How does a small helical protein hold on to a surface made largely of β-strands? On the flavin reductase ActVB from actinomycetes, the site mixes leucines and other nonpolar side chains with serines, aspartates and exposed backbone. A binder has to cover the greasy parts while finding partners for the polar groups it buries. All structures and effects described here are computed predictions, judged at the interface, and none has been measured.

Target sequence: MTVRPHPLPQVGRSAPSPDLGLAAAFRDAMACLAAPVTIVTTVDVHDTPWGFTASAVCSLSLDPPLLLVSIARSSSCFETFRTAPRFVVNVLGAEHRELAARFAQHGADRFAAAEFRRADGTRLPYLPDATAVVHCATDDRLDGGDHLMLVGRVLTASARAGQPLVWHQRAFGTLG

Starting binder, 75 residues in three helices: GDAGIIVQAQQAAKILSQLGIDNLPKTTERKQDVIERFLENMIAMASEYPDSPRAREWREYFEAELERVRAFRAS

Co-folded model of the target and the binder:
Amino acid sequence: MTVRPHPLPQVGRSAPSPDLGLAAAFRDAMACLAAPVTIVTTVDVHDTPWGFTASAVCSLSLDPPLLLVSIARSSSCFETFRTAPRFVVNVLGAEHRELAARFAQHGADRFAAAEFRRADGTRLPYLPDATAVVHCATDDRLDGGDHLMLVGRVLTASARAGQPLVWHQRAFGTLG
Amino acid sequence: GDAGIIVQAQQAAKILSQLGIDNLPKTTERKQDVIERFLENMIAMASEYPDSPRAREWREYFEAELERVRAFRAS
């Protein structure tokens, strides 16, 4: 028996054409998609905070509550997160635009200002006023080629009303 | 509105690609277990938006992928 890939969703029913300009048009169209800005944080054995802007964060399971976070192997945070037993997912709000910009800059001191608090006991950095804060124990680590997939078991989660910060057309904005 | 589920679906498709859903023979059983769980979760989440044509289309996509993964694993 041969397993065949299923076609992509049928909105518009368009297959890519062999138009040489299609790839550029598609790249520009994909830049129009909004994605919430998320910073993933942890602390190392020396009580040093670490954090990176996540390229992908998604729910894996509601029961048990699990999520996935992708970290590039080229990230300066990689070795710290590869061994970290816990981490926090911080979904930024519109009020965090300057923080997001600092995390995007090379060489910036990401933790220089007092935006992050430290969790009692674990010392994990977190944003108390984030749109969502999800504390995780690292449950598994899966090879994803040039990325590592961190599976987080959700220990606590909170969310607040507000406009999430989104990345759109290479600029920060809001969804609504 | 459905904006949150559409963003989650797009993120899930990216993660599934990184886990190797398009090249199942080169994946481990552990990755395949995670891929199946992920697809099941996305189907359940998309099903909470019955009045959204976009969410319905993503649900159908994840359902087709889950069928394909299960058929591969059974062969």

Every substitution is made in the binder and compared with the current lead, initially this starting design.

## Trial 1: position 30

Arg30, on helix 2, forms a salt bridge with the target's Asp140, hydrogen-bonds to its Arg141 backbone and rests on its Leu142. Would the binder bind better or worse after Arg30→Val?

Worse, by the prediction. The binder shifts, and valine only grazes Asp140 and Leu142. A short, uncharged side chain probably cannot replace arginine's reach and charge.

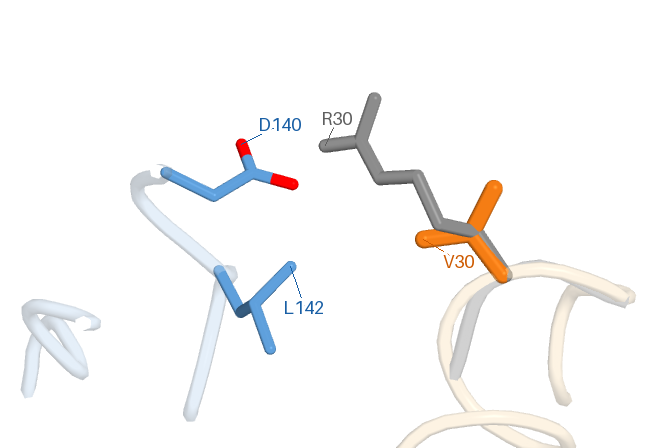
Arg30→Val near target Asp140 and Leu142, with the old side chain gray, the new one orange and target residues blue. Dashes in these pictures mark polar contacts in a single prediction; only those that persist from model to model count as bonds in the text.

## Trial 2: positions 18 and 31

Gln18, on helix 1, hydrogen-bonds to target Ser70 and lies against His147 and Met149. Lys31, on helix 2, engages target Asp143 through a salt bridge and a backbone hydrogen bond. Does Gln18→Tyr + Lys31→Tyr improve binding?

No, a regression is predicted. Tyr18 keeps only His147, while Tyr31 leans on Leu142 and Asp143 without either polar link. The pose moves, costing binder Arg30 and Asn41 a hydrogen bond each. The accumulated losses may explain the decline, but neither tyrosine can be singled out.

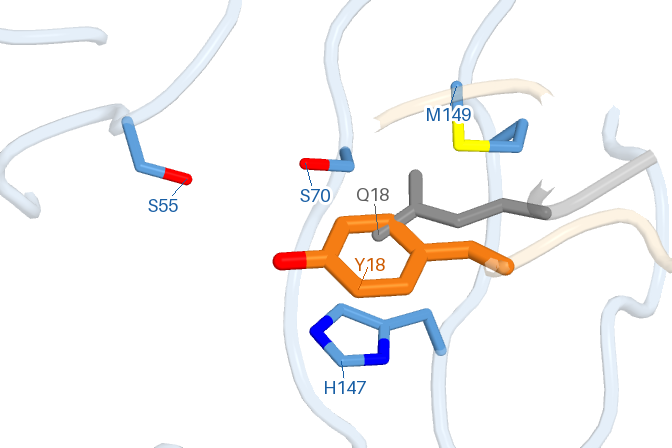
Gln18→Tyr with target Ser55, Ser70, His147 and Met149.

## Trial 3: positions 41 and 57

Asn41, on helix 2, hydrogen-bonds to both backbone and side chain of target Ser59 and touches Leu60. Glu57, on helix 3, contacts the target's Val11. How does Asn41→Ile + Glu57→Lys rate as a modification?

Very harmful, most likely: the prediction no longer places the binder with confidence. Isoleucine's side chain cannot hydrogen-bond to Ser59, a plausible cause, although the charge reversal at 57 could contribute.

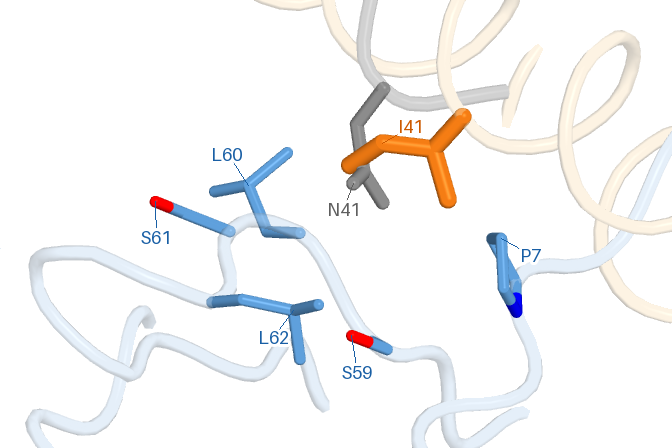
Asn41→Ile with target Pro7 and Ser59 through Leu62.

## Trial 4: position 57

Glu57's only partner is Val11, near the target's N-terminus. Would Glu57→Tyr on its own strengthen or weaken binding?

Neither; predicted binding is similar. Tyrosine finds no stable contact, which suggests that the Val11 contact is worth little. The starting design remains the current lead.

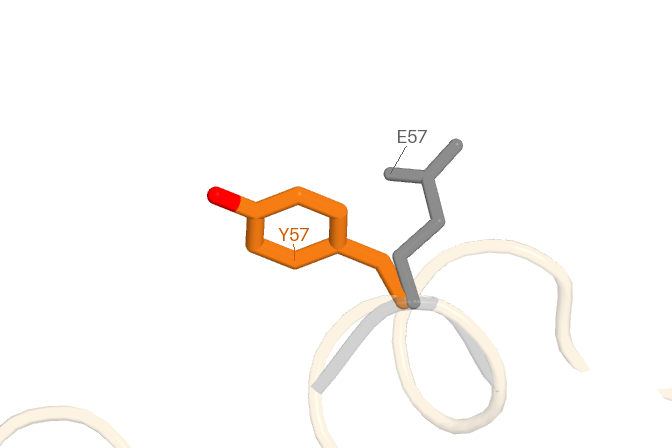
Glu57→Tyr, with no target residue close enough to draw.

## Trial 5: position 64

Ala64, on helix 3, has no lasting contact with the target. Is Ala64→Gly an improvement?

No; binding is expected to be neither better nor worse, and the substitution is left behind. The pose shifts, but glycine also stays clear of the target. Its lower preference for helices has no evident effect on the interface.

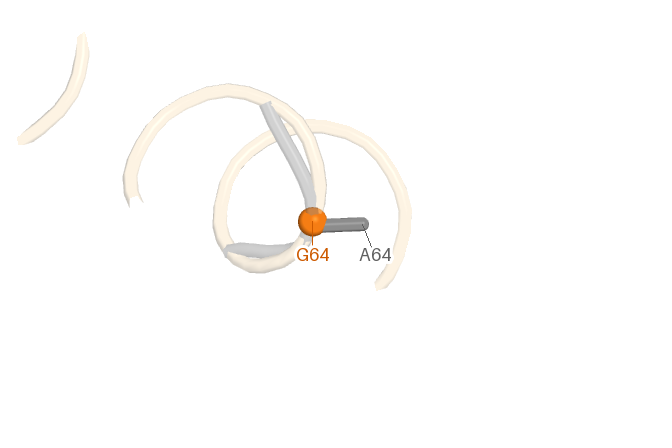
Ala64→Gly, with no target residue in drawing range.

## Trial 6: positions 14 and 41

Lys14, on helix 1, brushes target Ser55 and Ala56, while Asn41 holds Ser59. How should Lys14→Gln + Asn41→Val be rated?

Severely harmful in the model, which finds no reliable binding arrangement. As in trial 3, a nonpolar, β-branched residue replaces Asn41. This points toward a need for hydrogen bonding there, though both trials carry a second substitution.

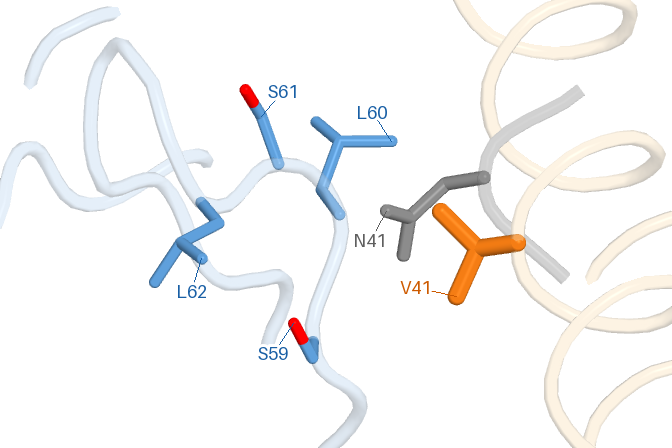
Asn41→Val beside target Ser59 through Leu62.

## Trial 7: positions 7 and 41

Val7, early in helix 1, sits against target Pro36, and Asn41 contacts target Ser59 and Leu60. Is binding better or worse after Val7→Ser + Asn41→His?

Better, according to the prediction, and both substitutions enter the current lead. In the adjusted pose, Ser7 only skims Ala35 and Pro36. His41 keeps both Ser59 hydrogen bonds, adds one to the Leu60 backbone and lies along Ser59 through Leu62. Binder Gln8 also gains a bond to Ser59, while binder Arg37 leaves Leu60. Histidine's polar ring seems well suited to this stretch, but its share cannot be separated from serine's.

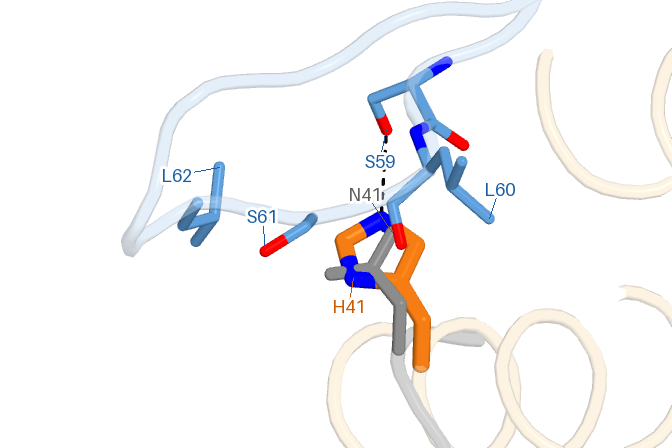
Asn41→His beside target Ser59 through Leu62.

## Trial 8: position 34

Val34, on helix 2, touches only target Leu142. Does Val34→Tyr improve on the current lead?

Yes, an improvement is predicted, and it is carried forward. Tyrosine spans target Leu60, Leu142 and Val151, and both contacts and hydrogen-bonds to Asp140. Binder Arg30 slips off Leu142 as the pose adjusts. The ring probably covers nonpolar surface beyond valine's reach, with its hydroxyl suiting the acidic rim.

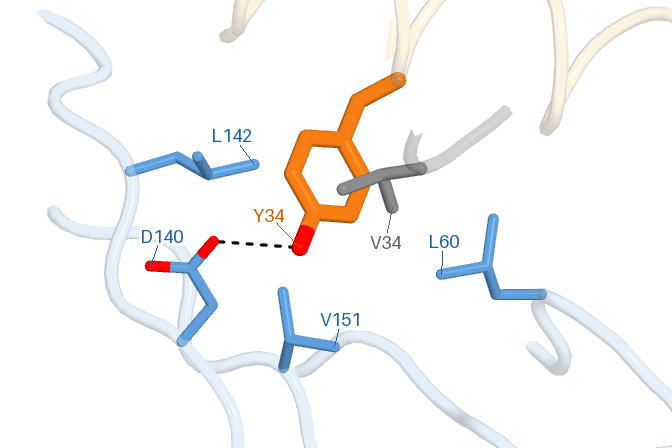
Val34→Tyr among target Leu60, Asp140, Leu142 and Val151.

## Trial 9: positions 30 and 38

Arg30 still binds target Asp140 and the Arg141 backbone. Phe38, also on helix 2, covers target Cys58, Leu60 and Leu68. How does Arg30→Lys + Phe38→Leu rate?

Beneficial, most likely, and this variant becomes the current lead. Lys30 keeps the salt bridge and reaches Leu142, giving up the Arg141 bond, while Leu38 retains all three partners. The pose changes: binder Ile15 gains target Val57 and Cys58, binder Lys14 settles on Ala56, and His41 loses its bond to the Ser59 backbone. Smaller side chains may let helix 1 seat more closely, though the credit belongs to the pair.

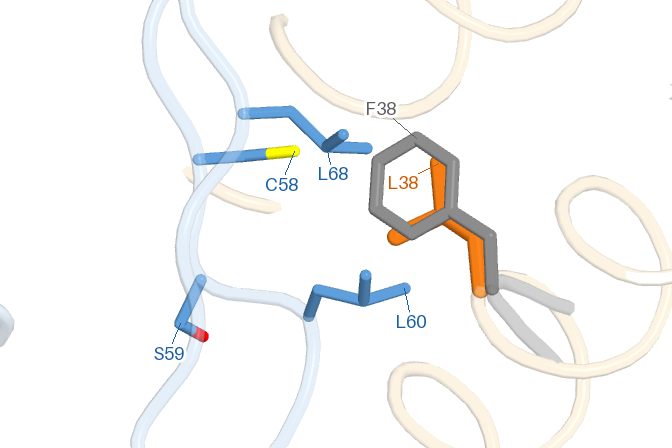
Phe38→Leu with target Cys58, Ser59, Leu60 and Leu68.

## Trial 10: positions 10 and 12

On helix 1, Gln10 lightly contacts target Pro9, and Ala12 just reaches target Cys58. With Gln10→Glu + Ala12→Pro, would the binder hold the target more tightly or less?

Less tightly, the model indicates. Pro12 presses on Cys58, but Glu10 has no consistent partner. As the binder moves, its Gln8 loses both Ser59 hydrogen bonds and its Leu19 leaves Leu142. Proline lacks the backbone NH that a helix uses, so distortion is a reasonable suspect, although glutamate is not cleared.

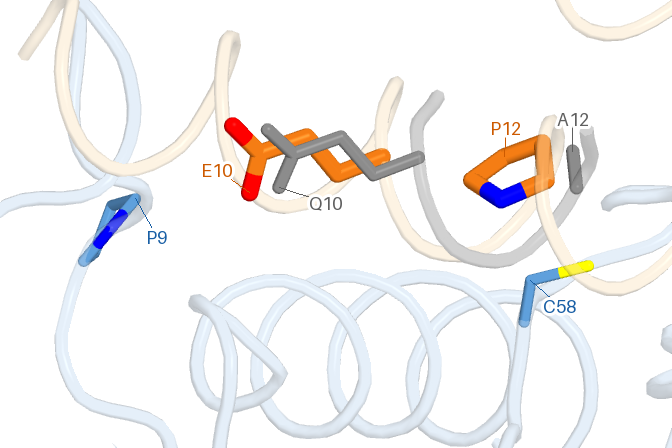
Gln10→Glu + Ala12→Pro near target Pro9 and Cys58.

## Trial 11: position 18

Gln18 now hydrogen-bonds to target Ser70 and touches His147. Is Gln18→Met an improvement?

No; computed binding is about level, so glutamine stays. Methionine lies against Ser70, His147 and Met149, and binder Lys31 regains its salt bridge with Asp143. These gains appear to offset the lost hydrogen bond, which is evidently replaceable.

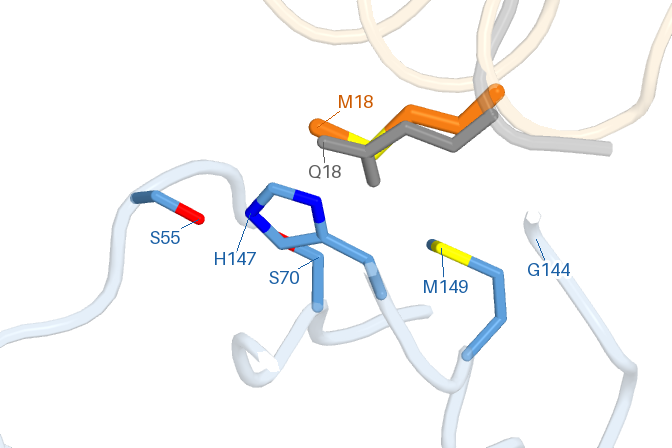
Gln18→Met with target Ser55, Ser70, Gly144, His147 and Met149.

## Trial 12: positions 31 and 54

Lys31 rests on target Asp143 and hydrogen-bonds to its backbone. Arg54, on helix 3, has no regular partner on the target. How does Lys31→Arg + Arg54→Gln rate?

Neutral, most likely, and the current lead is unchanged. Arg31 bonds to the backbones of Asp143 and Gly144, while Gln54 remains unengaged. In the shifted pose, binder Leu19 loses Leu142 and binder Leu38 loses Leu68, perhaps cancelling the extra bond.

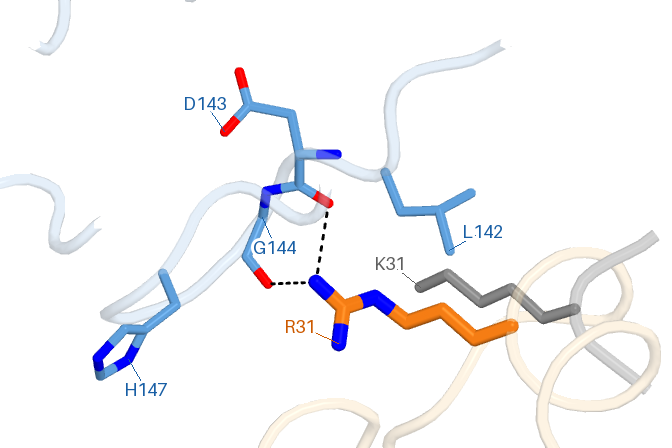
Lys31→Arg beside target Leu142, Asp143, Gly144 and His147.

## Trial 13: positions 49 and 57

Neither Tyr49, in a binder loop, nor Glu57 keeps contact with the target in the current lead. Would binding be better or worse after Tyr49→Phe + Glu57→Gln?

Neither; it is predicted to be similar, and the pair is not retained. The pose shifts, but both new residues remain off the interface, presumably why losing a hydroxyl and a charge matters so little.

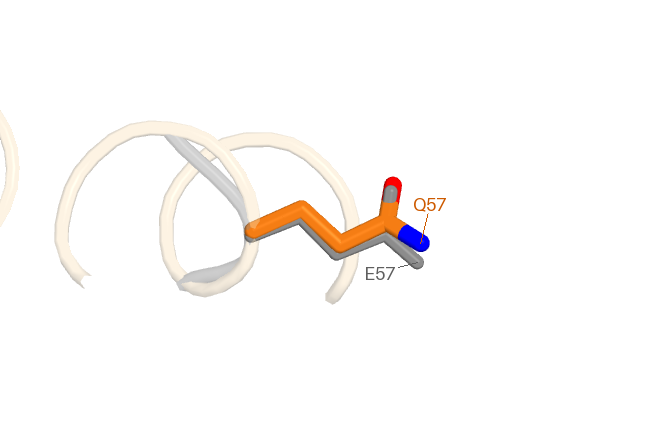
Glu57→Gln, with no target residue near enough to show.

## Trial 14: positions 15 and 18

Ile15, on helix 1, nestles among target Ala56, Val57, Cys58, Leu68 and Met149. Nearby, Gln18 meets target Ser70 and His147. Does Ile15→Val + Gln18→Asn improve binding?

No, the model shows a regression. Val15 loses Ala56 and Val57, and Asn18 keeps the Ser70 bond but loses His147. The binder moves, drawing its Leu38 off Leu68. Each side chain is one carbon shorter, and together they probably leave the interface underfilled.

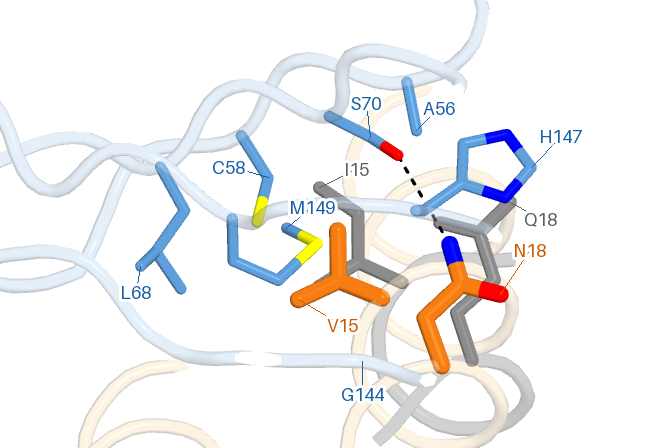
Ile15→Val + Gln18→Asn with target Ala56, Cys58, Leu68, Ser70, His147 and Met149.

## Trial 15: position 34

Tyr34 covers target Leu60, Asp140, Leu142 and Val151 and hydrogen-bonds to Asp140. How should Tyr34→Trp be rated?

Very harmful, by the prediction. Yet tryptophan still hydrogen-bonds to Asp140 and covers the same nonpolar residues, trading packing on Asp140 for Leu66, while binder Ile15 loses Val57. These modest changes do not explain so large a drop. The bulkier ring may simply fit poorly.

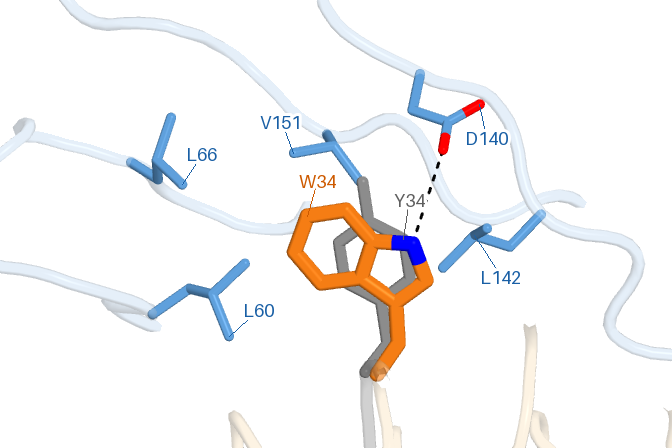
Tyr34→Trp among target Leu60, Leu66, Asp140, Leu142 and Val151.

## Trial 16: positions 13 and 15

Ala13, on helix 1, makes no sustained target contact, while Ile15 fills the patch around target Cys58, Leu68 and Met149. Is binding better or worse after Ala13→Gly + Ile15→Arg?

Far worse, the model predicts. Gly13 stays off the target. Arg15 hydrogen-bonds to the Ala56 backbone but retains packing only on Cys58 and Leu68. The pose shifts, and binder Gln11 and Lys14 lose their bonds to the backbones of target Val57 and Ser55, respectively. Placing a charge on this nonpolar patch is probably costly, and glycine may also loosen the helix.

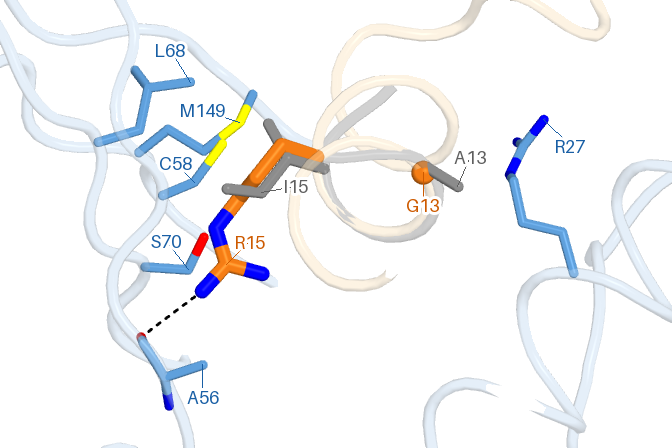
Ile15→Arg + Ala13→Gly with target Arg27, Ala56, Cys58, Leu68, Ser70 and Met149.

## The resulting design

The best design is the one from trial 9, carrying Val7→Ser + Arg30→Lys + Val34→Tyr + Phe38→Leu + Asn41→His. Its interface is modelled with confidence, and its predicted binding is far better than the starting design's.

Final sequence: GDAGIISQAQQAAKILSQLGIDNLPKTTEKKQDYIERLLEHMIAMASEYPDSPRAREWREYFEAELERVRAFRAS

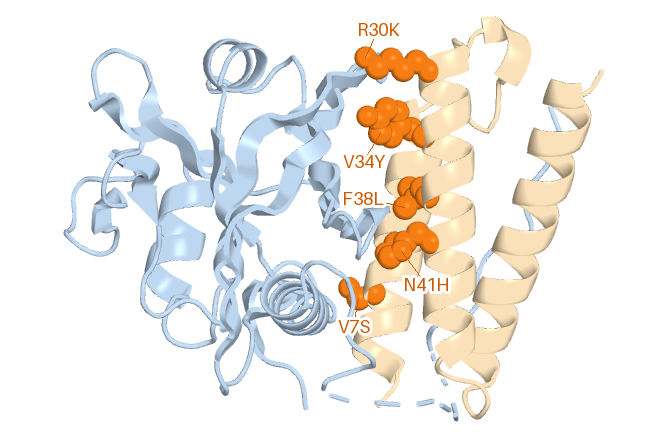
The final complex, with the target pale blue, the binder pale orange and side chains that differ from the start as orange spheres.

## What the target wants

The predictions favor a nonpolar core supplied by helices 1 and 2: binder Ile15 and Leu38 over target Cys58 and Leu68, with Leu19 on target Leu142 and Met149. At binder position 34 they favor tyrosine over both valine and tryptophan, covering the target's leucines while bonding to its Asp140.

Around that core they favor polar partners. These include histidine at 41 against target Ser59, a long cation at 30 for Asp140, and lysine or arginine at 31 for the Asp143 backbone. Binder Ser7, Gln8, Gln11 and Lys14 all hydrogen-bond to target backbone in the final model. Position 18 accepts glutamine or methionine. Helix 3 reaches target Arg4 through Tyr61 and Glu65, but the changes tried at 49, 54, 57 and 64 bring no predicted gain.

The clearest things to avoid are valine at 30 and tryptophan at 34, each tested alone. Paired substitutions also argue, less directly, against nonpolar β-branched residues at 41, a charged or smaller residue at 15, proline within helix 1, and tyrosines at 18 and 31 together.